Engineer: The target is the enamine deaminase RidA from Actinomycetota.

Target sequence: MAKRRQVIDVPGVRHGTAPIPMGIRIGNMVYSSGVHGMDPESGQVPEDPARQVELVFQHMRTIVENAGGTTDDIAMVIFNLTDDAHRPLVHAEWIKMFPHDDDRPARNTHIMPLGMGMIIHVLMTAVLE

Starting minibinder sequence: DKAFEQFAKDFAELAEKLKKEYGLTDKQVKIFLYYARAQGAKTDEELIAAGKTFVKEFRNDFN

Computed backbone of the complex, before any changes:
Amino acid sequence: MAKRRQVIDVPGVRHGTAPIPMGIRIGNMVYSSGVHGMDPESGQVPEDPARQVELVFQHMRTIVENAGGTTDDIAMVIFNLTDDAHRPLVHAEWIKMFPHDDDRPARNTHIMPLGMGMIIHVLMTAVLE
Amino acid sequence: DKAFEQFAKDFAELAEKLKKEYGLTDKQVKIFLYYARAQGAKTDEELIAAGKTFVKEFRNDFN
């Protein structure tokens, strides 16, 4: 029996006990749940906000690659941050992953409270070949 | 993190000047120091350059 949704895992990264996958694929479309900066080795969200941002980008890459794509297939990223002062951390990782001005995903940023020590979580959409 | 605490101690005076110059809160100057360390800043000149980039990106109101 073929399920329509293929669950996409990021090994070692979970939403606590919540029954929420890190991402799913339907056809050529990929949707993430909230991607947060959990260290997959420790299972903890680091205090260092630069490390959290780095891990979020790492996990986005893992999701799209485990779905069968690459970061070239990322269509949109919505950043949720707890403080505008985190924007430079995001920018630094953004230009590393997407170095070409004319080849970047759509992007949107919101400032909001987050729990569990998070300074960031993202929603990502990808379109695979 | 002991490495971050040493970094913050090494740049405490300059960071306080930049905090006042840019109008940062105590929380935000700590975020700046994490940013600057992650960018590899090791000298006063590098911290100042990181500060210019930080403020530019911090106050970009476009999503």

All structures and binding effects here are computed predictions, not measurements.

Is the effect of V29A with I31A on predicted affinity positive, negative, or null?

Analyst: Strongly negative. In the starting binder, Ile31 on helix 2 rests against the target's Asp83, Ala85 and His86, while its neighbor Val29 has no lasting contact. With both cut back to alanine, the binder cannot be placed reliably. Losing Ile31's nonpolar bulk is a plausible cause, though Val29 could matter to the fold. The starting design stays as the template, the best so far, on which each candidate is built.

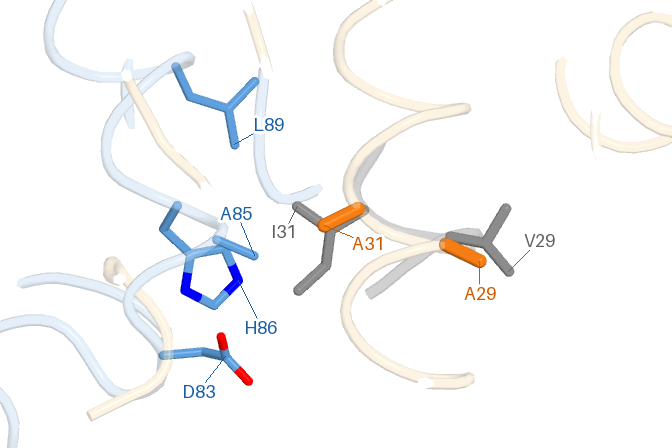
I31A and V29A, laid onto the earlier pose near target Asp83, Ala85, His86 and Leu89, with old side chains gray, new ones orange and target residues blue. Each close-up shows one of several predicted models, with close polar atoms joined by dashes; some don't hold up in repeat predictions, and the text doesn't count them.

Engineer: With R37V, would the binder be expected to hold the target more firmly?

Analyst: No, far less firmly, so the template stands. Arg37 on binder helix 2 has no steady partner on the target, yet the candidate has no dependable binding mode. Contacts don't explain this. Valine branches close to the backbone and suits helices less well than arginine, so it may unsettle this one.

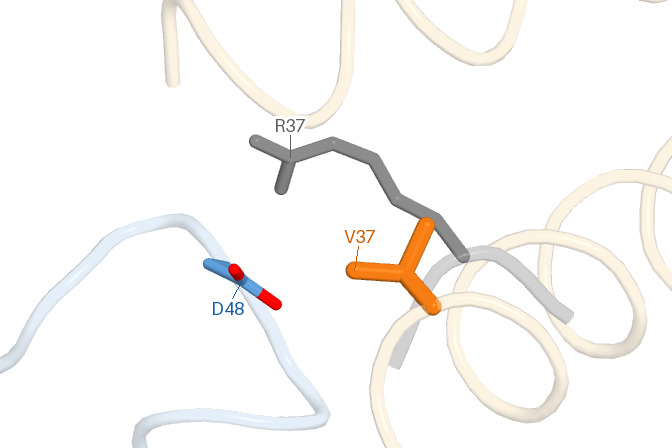
R37V, shown with target Asp48.

Engineer: Say whether F58L with N63D raises predicted binding.

Analyst: It does, and this candidate becomes the template. Asn63, at the binder's tail, only grazes the target. Asp63 forms salt bridges with target Arg87 and Arg107 and hydrogen bonds with Asn108 and Thr109. On binder helix 3, Leu58 keeps phenylalanine's contact with target Ala85 and Asp84 but loses Pro88. Binder Lys27 also pairs with target Asp83, which loses its hydrogen bond to binder Gln28. A carboxylate beside arginines is an appealing explanation, but the replacements aren't separated.

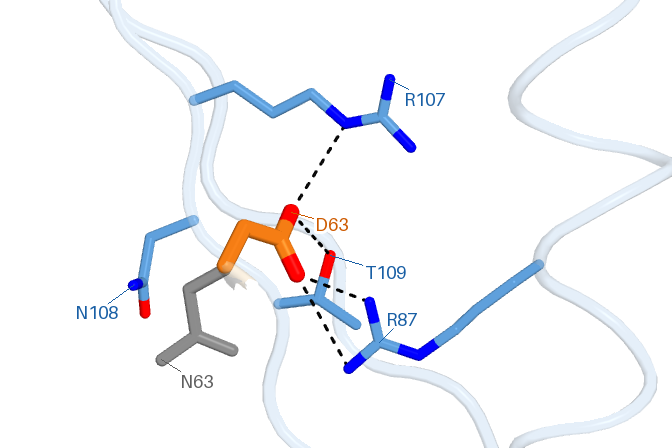
N63D, shown with target Arg87, Arg107, Asn108 and Thr109.

Engineer: Is the modelled effect of Q39L positive, negative, or null?

Analyst: Negative, so Gln39 stays. Both side chains on binder helix 2 merely brush target Ala92, so leucine finds little to bury itself against. Elsewhere, binder Ile31 slips off target Asp83, and binder Phe54 off target Ala85, which may reflect a small shift in how the helices sit.

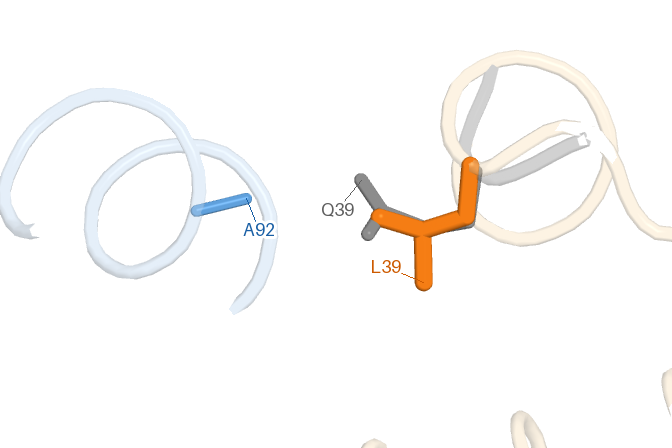
Q39L, shown with target Ala92.

Engineer: Would I31S with D63N give a firmer predicted hold?

Analyst: No, a much weaker one, and neither is kept. Serine puts a small polar group where binder Ile31 covers target Ala85 and His86, and asparagine removes the charge that pairs with target Arg87 and Arg107. No trustworthy complex emerges, perhaps because both patches suffer at once.

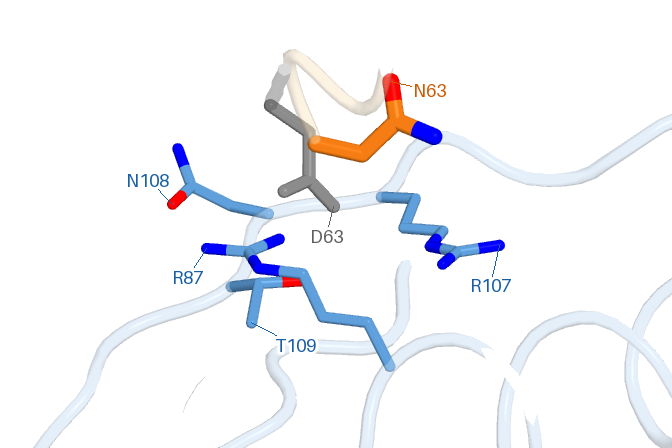
D63N, shown with target Arg87, Arg107, Asn108 and Thr109.

Engineer: Say whether Y35W with D63L raises computed binding.

Analyst: It doesn't; it lowers it sharply. On binder helix 2, Trp35 lies against target Pro88 and Leu89 as tyrosine does, and adds a hydrogen bond to Pro88's backbone. Binder Leu63 touches target His91 and Arg107 and makes backbone hydrogen bonds, but cannot form salt bridges. The bridge from binder Lys27 to target Asp83 goes too. The lost charge pairs probably outweigh the new contacts, and the template is unchanged.

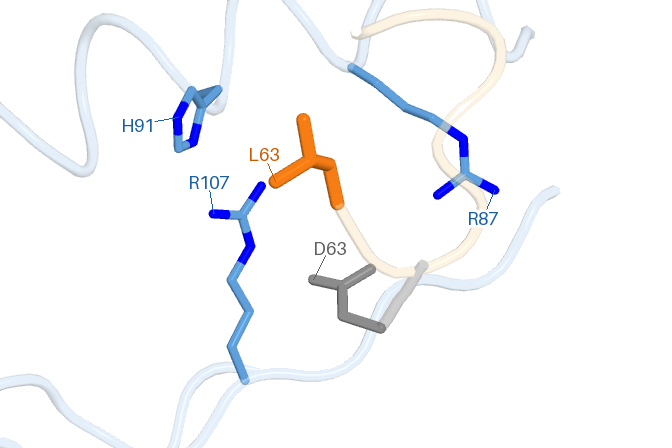
D63L, with the old binder laid onto the new pose, near target Arg87, His91 and Arg107.

Engineer: For Y35W with A38R, is the predicted effect positive, negative, or null?

Analyst: Negative, so both are dropped. Binder Trp35 again bonds to the backbone of target Pro88. A turn along the helix, Ala38 hardly reaches target Ala50, whereas Arg38 leans on it and forms salt bridges with target Asp48 and Glu54. Yet binder Lys27 again loses target Asp83. Both tryptophan candidates share that loss, so the larger ring may shift helix 2. Added contacts need not improve a design.

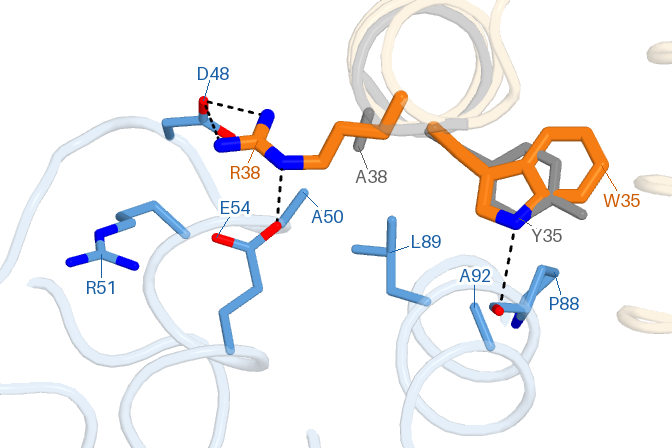
Y35W and A38R, shown with target Asp48, Ala50, Glu54, Pro88 and Leu89.

Engineer: With I31Y and A38W, would the modelled binder hold on more firmly?

Analyst: No, far less firmly, and the template stays. Binder Tyr31 meets the same residues as isoleucine, and Trp38 reaches target Ala50, Glu54 and Leu89. However, binder Asp63 loses its bridge to target Arg87, and binder Phe54 leaves target Ala85. The bulky rings may prop the surfaces apart.

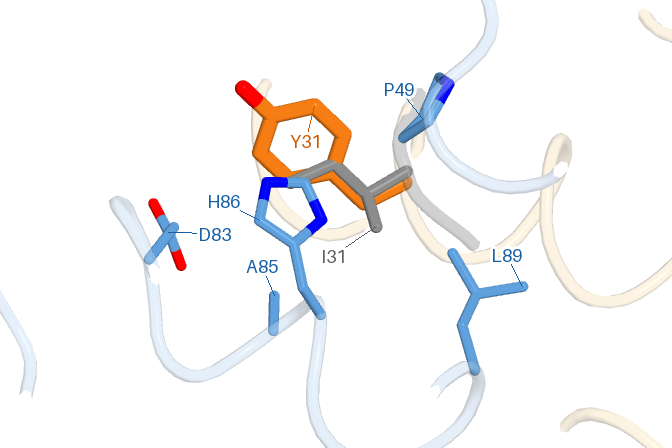
I31Y, shown with target Pro49, Asp83, Ala85, His86 and Leu89.

Engineer: Say whether E57S raises predicted binding.

Analyst: It doesn't; it lowers it. Glu57 on binder helix 3 stretches across target Pro88 and His91, while serine reaches only Pro88. With no other contact changing, this suggests the position needs enough length to meet His91. Glu57 stays in the template.

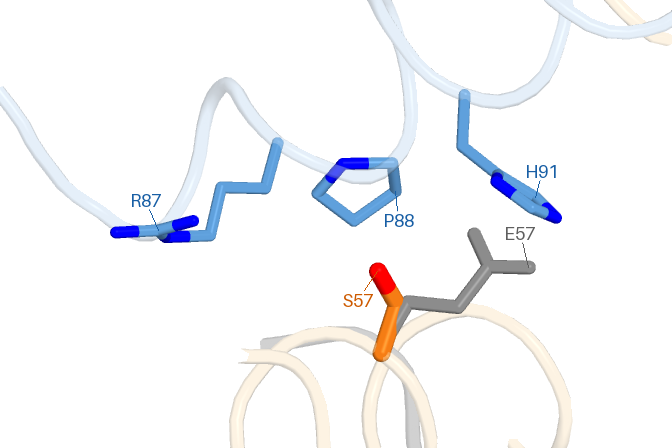
E57S, shown with target Arg87, Pro88 and His91.

Engineer: Is the effect of F54Y on computed affinity positive, negative, or null?

Analyst: Positive, making this the new template. Phe54 on binder helix 3 sits against target Ala85 and Pro88. Tyrosine keeps the ring on Pro88, and its hydroxyl hydrogen-bonds to the backbone of Ala85. That bond likely explains the gain, even though binder Ile31 eases away from target Asp83, and binder Leu58 from target Asp84 and Ala85.

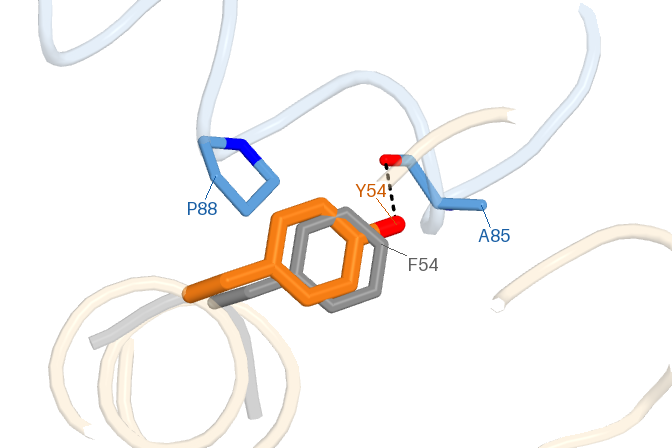
F54Y, shown with target Ala85 and Pro88.

Engineer: Would a binder carrying E57I and L58M be expected to hold on more firmly?

Analyst: Yes, more firmly, and both enter the template. Binder Ile57 gives up the hydrogen bond that Glu57 now makes to target His91, but still covers His91 and Pro88. Binder Met58 settles onto target Ala85 and Pro88, which leucine only skims. Fuller nonpolar cover around the proline may be the benefit, though neither replacement can take sole credit.

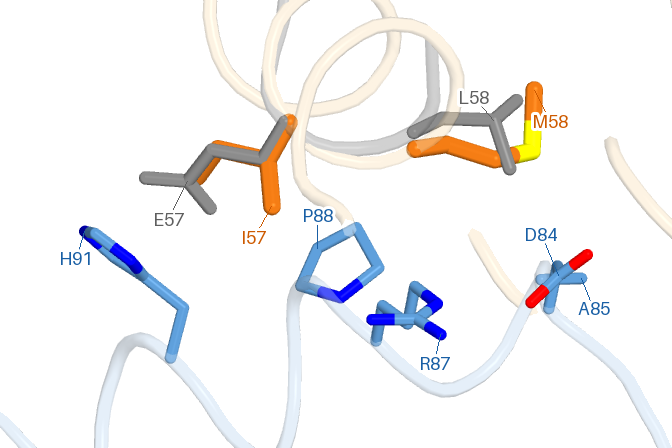
E57I and L58M, shown with target Asp84, Ala85, Arg87, Pro88 and His91.

Engineer: Say whether I31H with Y54S raises modelled binding.

Analyst: It doesn't; it lowers it greatly, so neither is kept. Binder His31 still meets target Ala85 and His86, but is more polar than isoleucine. Binder Ser54 touches target Pro88 yet lacks tyrosine's bond to Ala85, and binder Met58 moves off Pro88 toward target Asp84. A hydroxyl apparently needs the ring to carry it far enough, although either replacement could drive the decline.

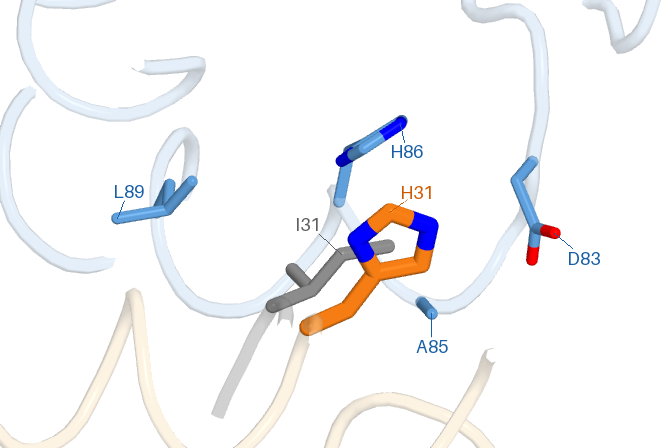
I31H, shown with target Asp83, Ala85, His86 and Leu89.

Engineer: Is the predicted effect of I31S with I57A positive, negative, or null?

Analyst: Heavily negative, and the template holds. Binder Ile31 covers target Ala85 and His86, and binder Ile57 covers target Pro88 and His91. With both shortened, the binder's position becomes uncertain. Presumably too little nonpolar surface remains on helices 2 and 3 to seat it.

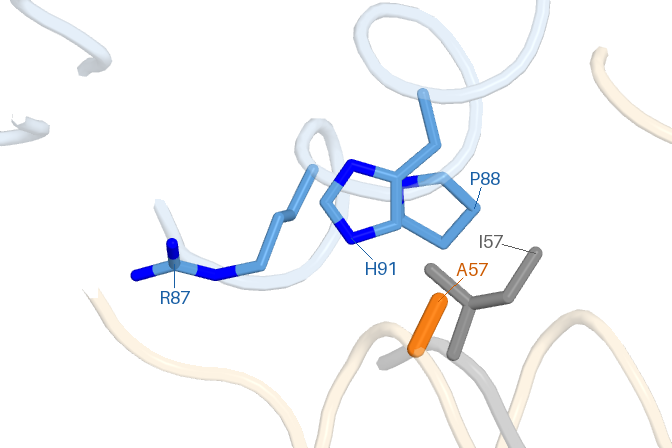
I57A, shown with target Arg87, Pro88 and His91.

Engineer: Would D1R with M58H tighten the computed hold?

Analyst: No, it loosens it greatly, and both are discarded. Binder Asp1 lies near the like-charged target Asp48, so arginine could in principle relieve a repulsion. Histidine puts a rigid polar ring where the binder's flexible Met58 meets target Ala85 and Pro88. That may fit poorly, but without a credible bound structure the cause stays open.

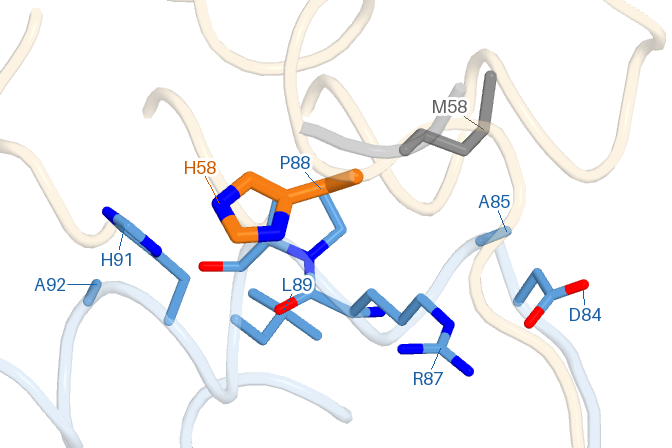
M58H, laid onto the earlier pose, near target Asp84, Ala85, Arg87 and Pro88.

Engineer: Say whether I31V with M58L raises predicted binding.

Analyst: It does, and the template takes both. Binder Val31 keeps target Ala85 and His86 and adds Leu89, while binder Leu58 trades Ala85 and Pro88 for target Asp84. In the binder's tail, Asp61 gains a backbone hydrogen bond to target Arg87 and a salt bridge with Arg107. A slightly smaller nonpolar residue at 31 may allow closer seating, but the gain belongs to the pair.

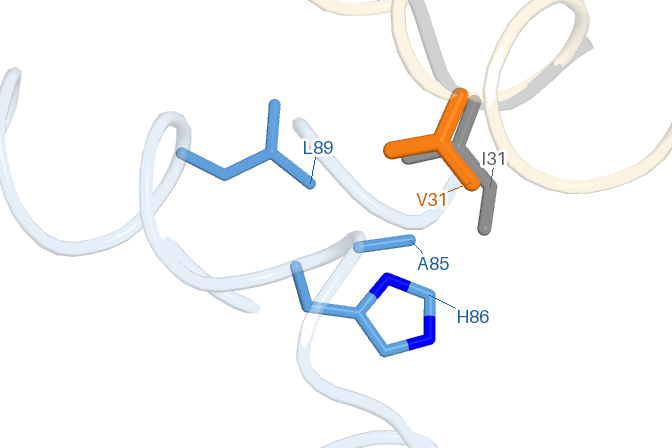
I31V, shown with target Ala85, His86 and Leu89.

Engineer: Is the effect of V31Y with R37K on modelled affinity positive, negative, or null?

Analyst: Negative by a wide margin, so the template stays. Binder Tyr31 touches target Ala85 and His86 but loses Leu89, and binder Lys37 lacks arginine's faint contact with target Asp48. Binder Asp61 also lets go of target Arg87 and Arg107. Both Tyr31 candidates fare badly, suggesting the ring is too large, though each carries another replacement.

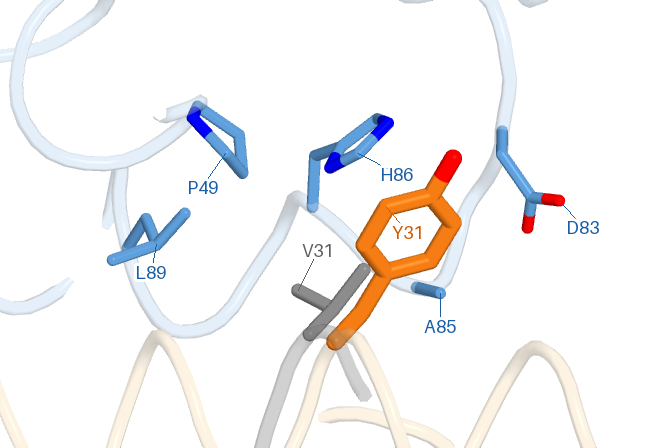
V31Y, shown with target Pro49, Asp83, Ala85, His86 and Leu89.

Engineer: With K27Y and Y35I, would the binder be predicted to hold on more firmly?

Analyst: No, much less firmly, and neither is carried forward. Tyrosine cannot reproduce the salt bridge from binder Lys27 to target Asp83, and isoleucine may not span target Pro88 and Leu89 as binder Tyr35 does. The candidate finds no convincing placement, so both explanations are inferences from the template.

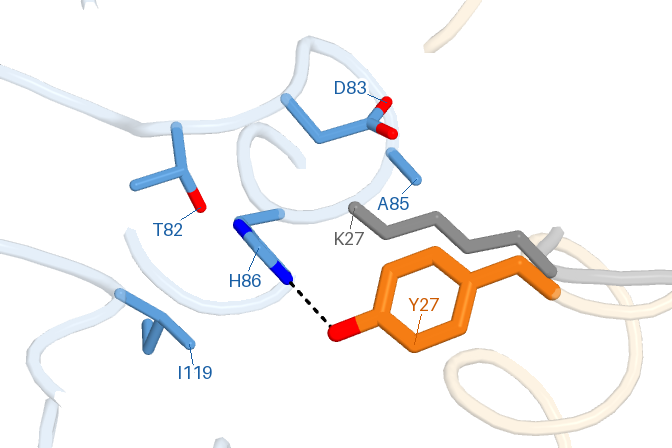
K27Y, shown with target Thr82, Asp83, Ala85, His86 and Ile119.

Engineer: Which design comes out best overall?

Analyst: The template carrying I31V, F54Y, E57I, F58L and N63D relative to the start. Its predicted binding is far better than the starting design's, and its interface is modelled with confidence.

Its sequence: DKAFEQFAKDFAELAEKLKKEYGLTDKQVKVFLYYARAQGAKTDEELIAAGKTYVKILRNDFD

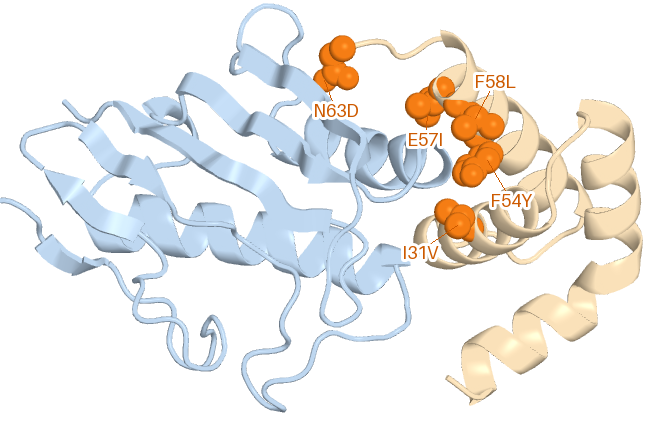
The whole final complex, with the target pale blue, the binder pale orange and side chains that differ from the start as orange spheres.

Engineer: What does this target want from a binder?

Analyst: The predictions favor snug, largely nonpolar cover of the target helix bearing Ala85, Pro88 and Leu89. On the binder, that means a compact branched residue at 31, such as valine, tyrosine at 35, and enough reach at 57 to meet target His91, as isoleucine has. Tyrosine at binder position 54, bonding to the target backbone, is the only gain shown by a lone replacement. Leucine and methionine both appear at 58 in improved binders, while binder Tyr34, never varied, lies against target Asp48 and Pro49.

Around that center, they favor complementary charges: binder Lys27 for target Asp83, and an acidic tail, Asp61 and Asp63, for target Arg87 and Arg107, with Asp63 also bonding to the target strand at Asn108 and Thr109.

They disfavor binder Val37, Leu39 and Ser57 individually. With less certainty, because the replacements come in pairs, they also argue against tiny, polar or aromatic residues at 31, bulky ones at 38, histidine at 58, replacing Tyr35 or Tyr54, and removing the charge at 27 or 63.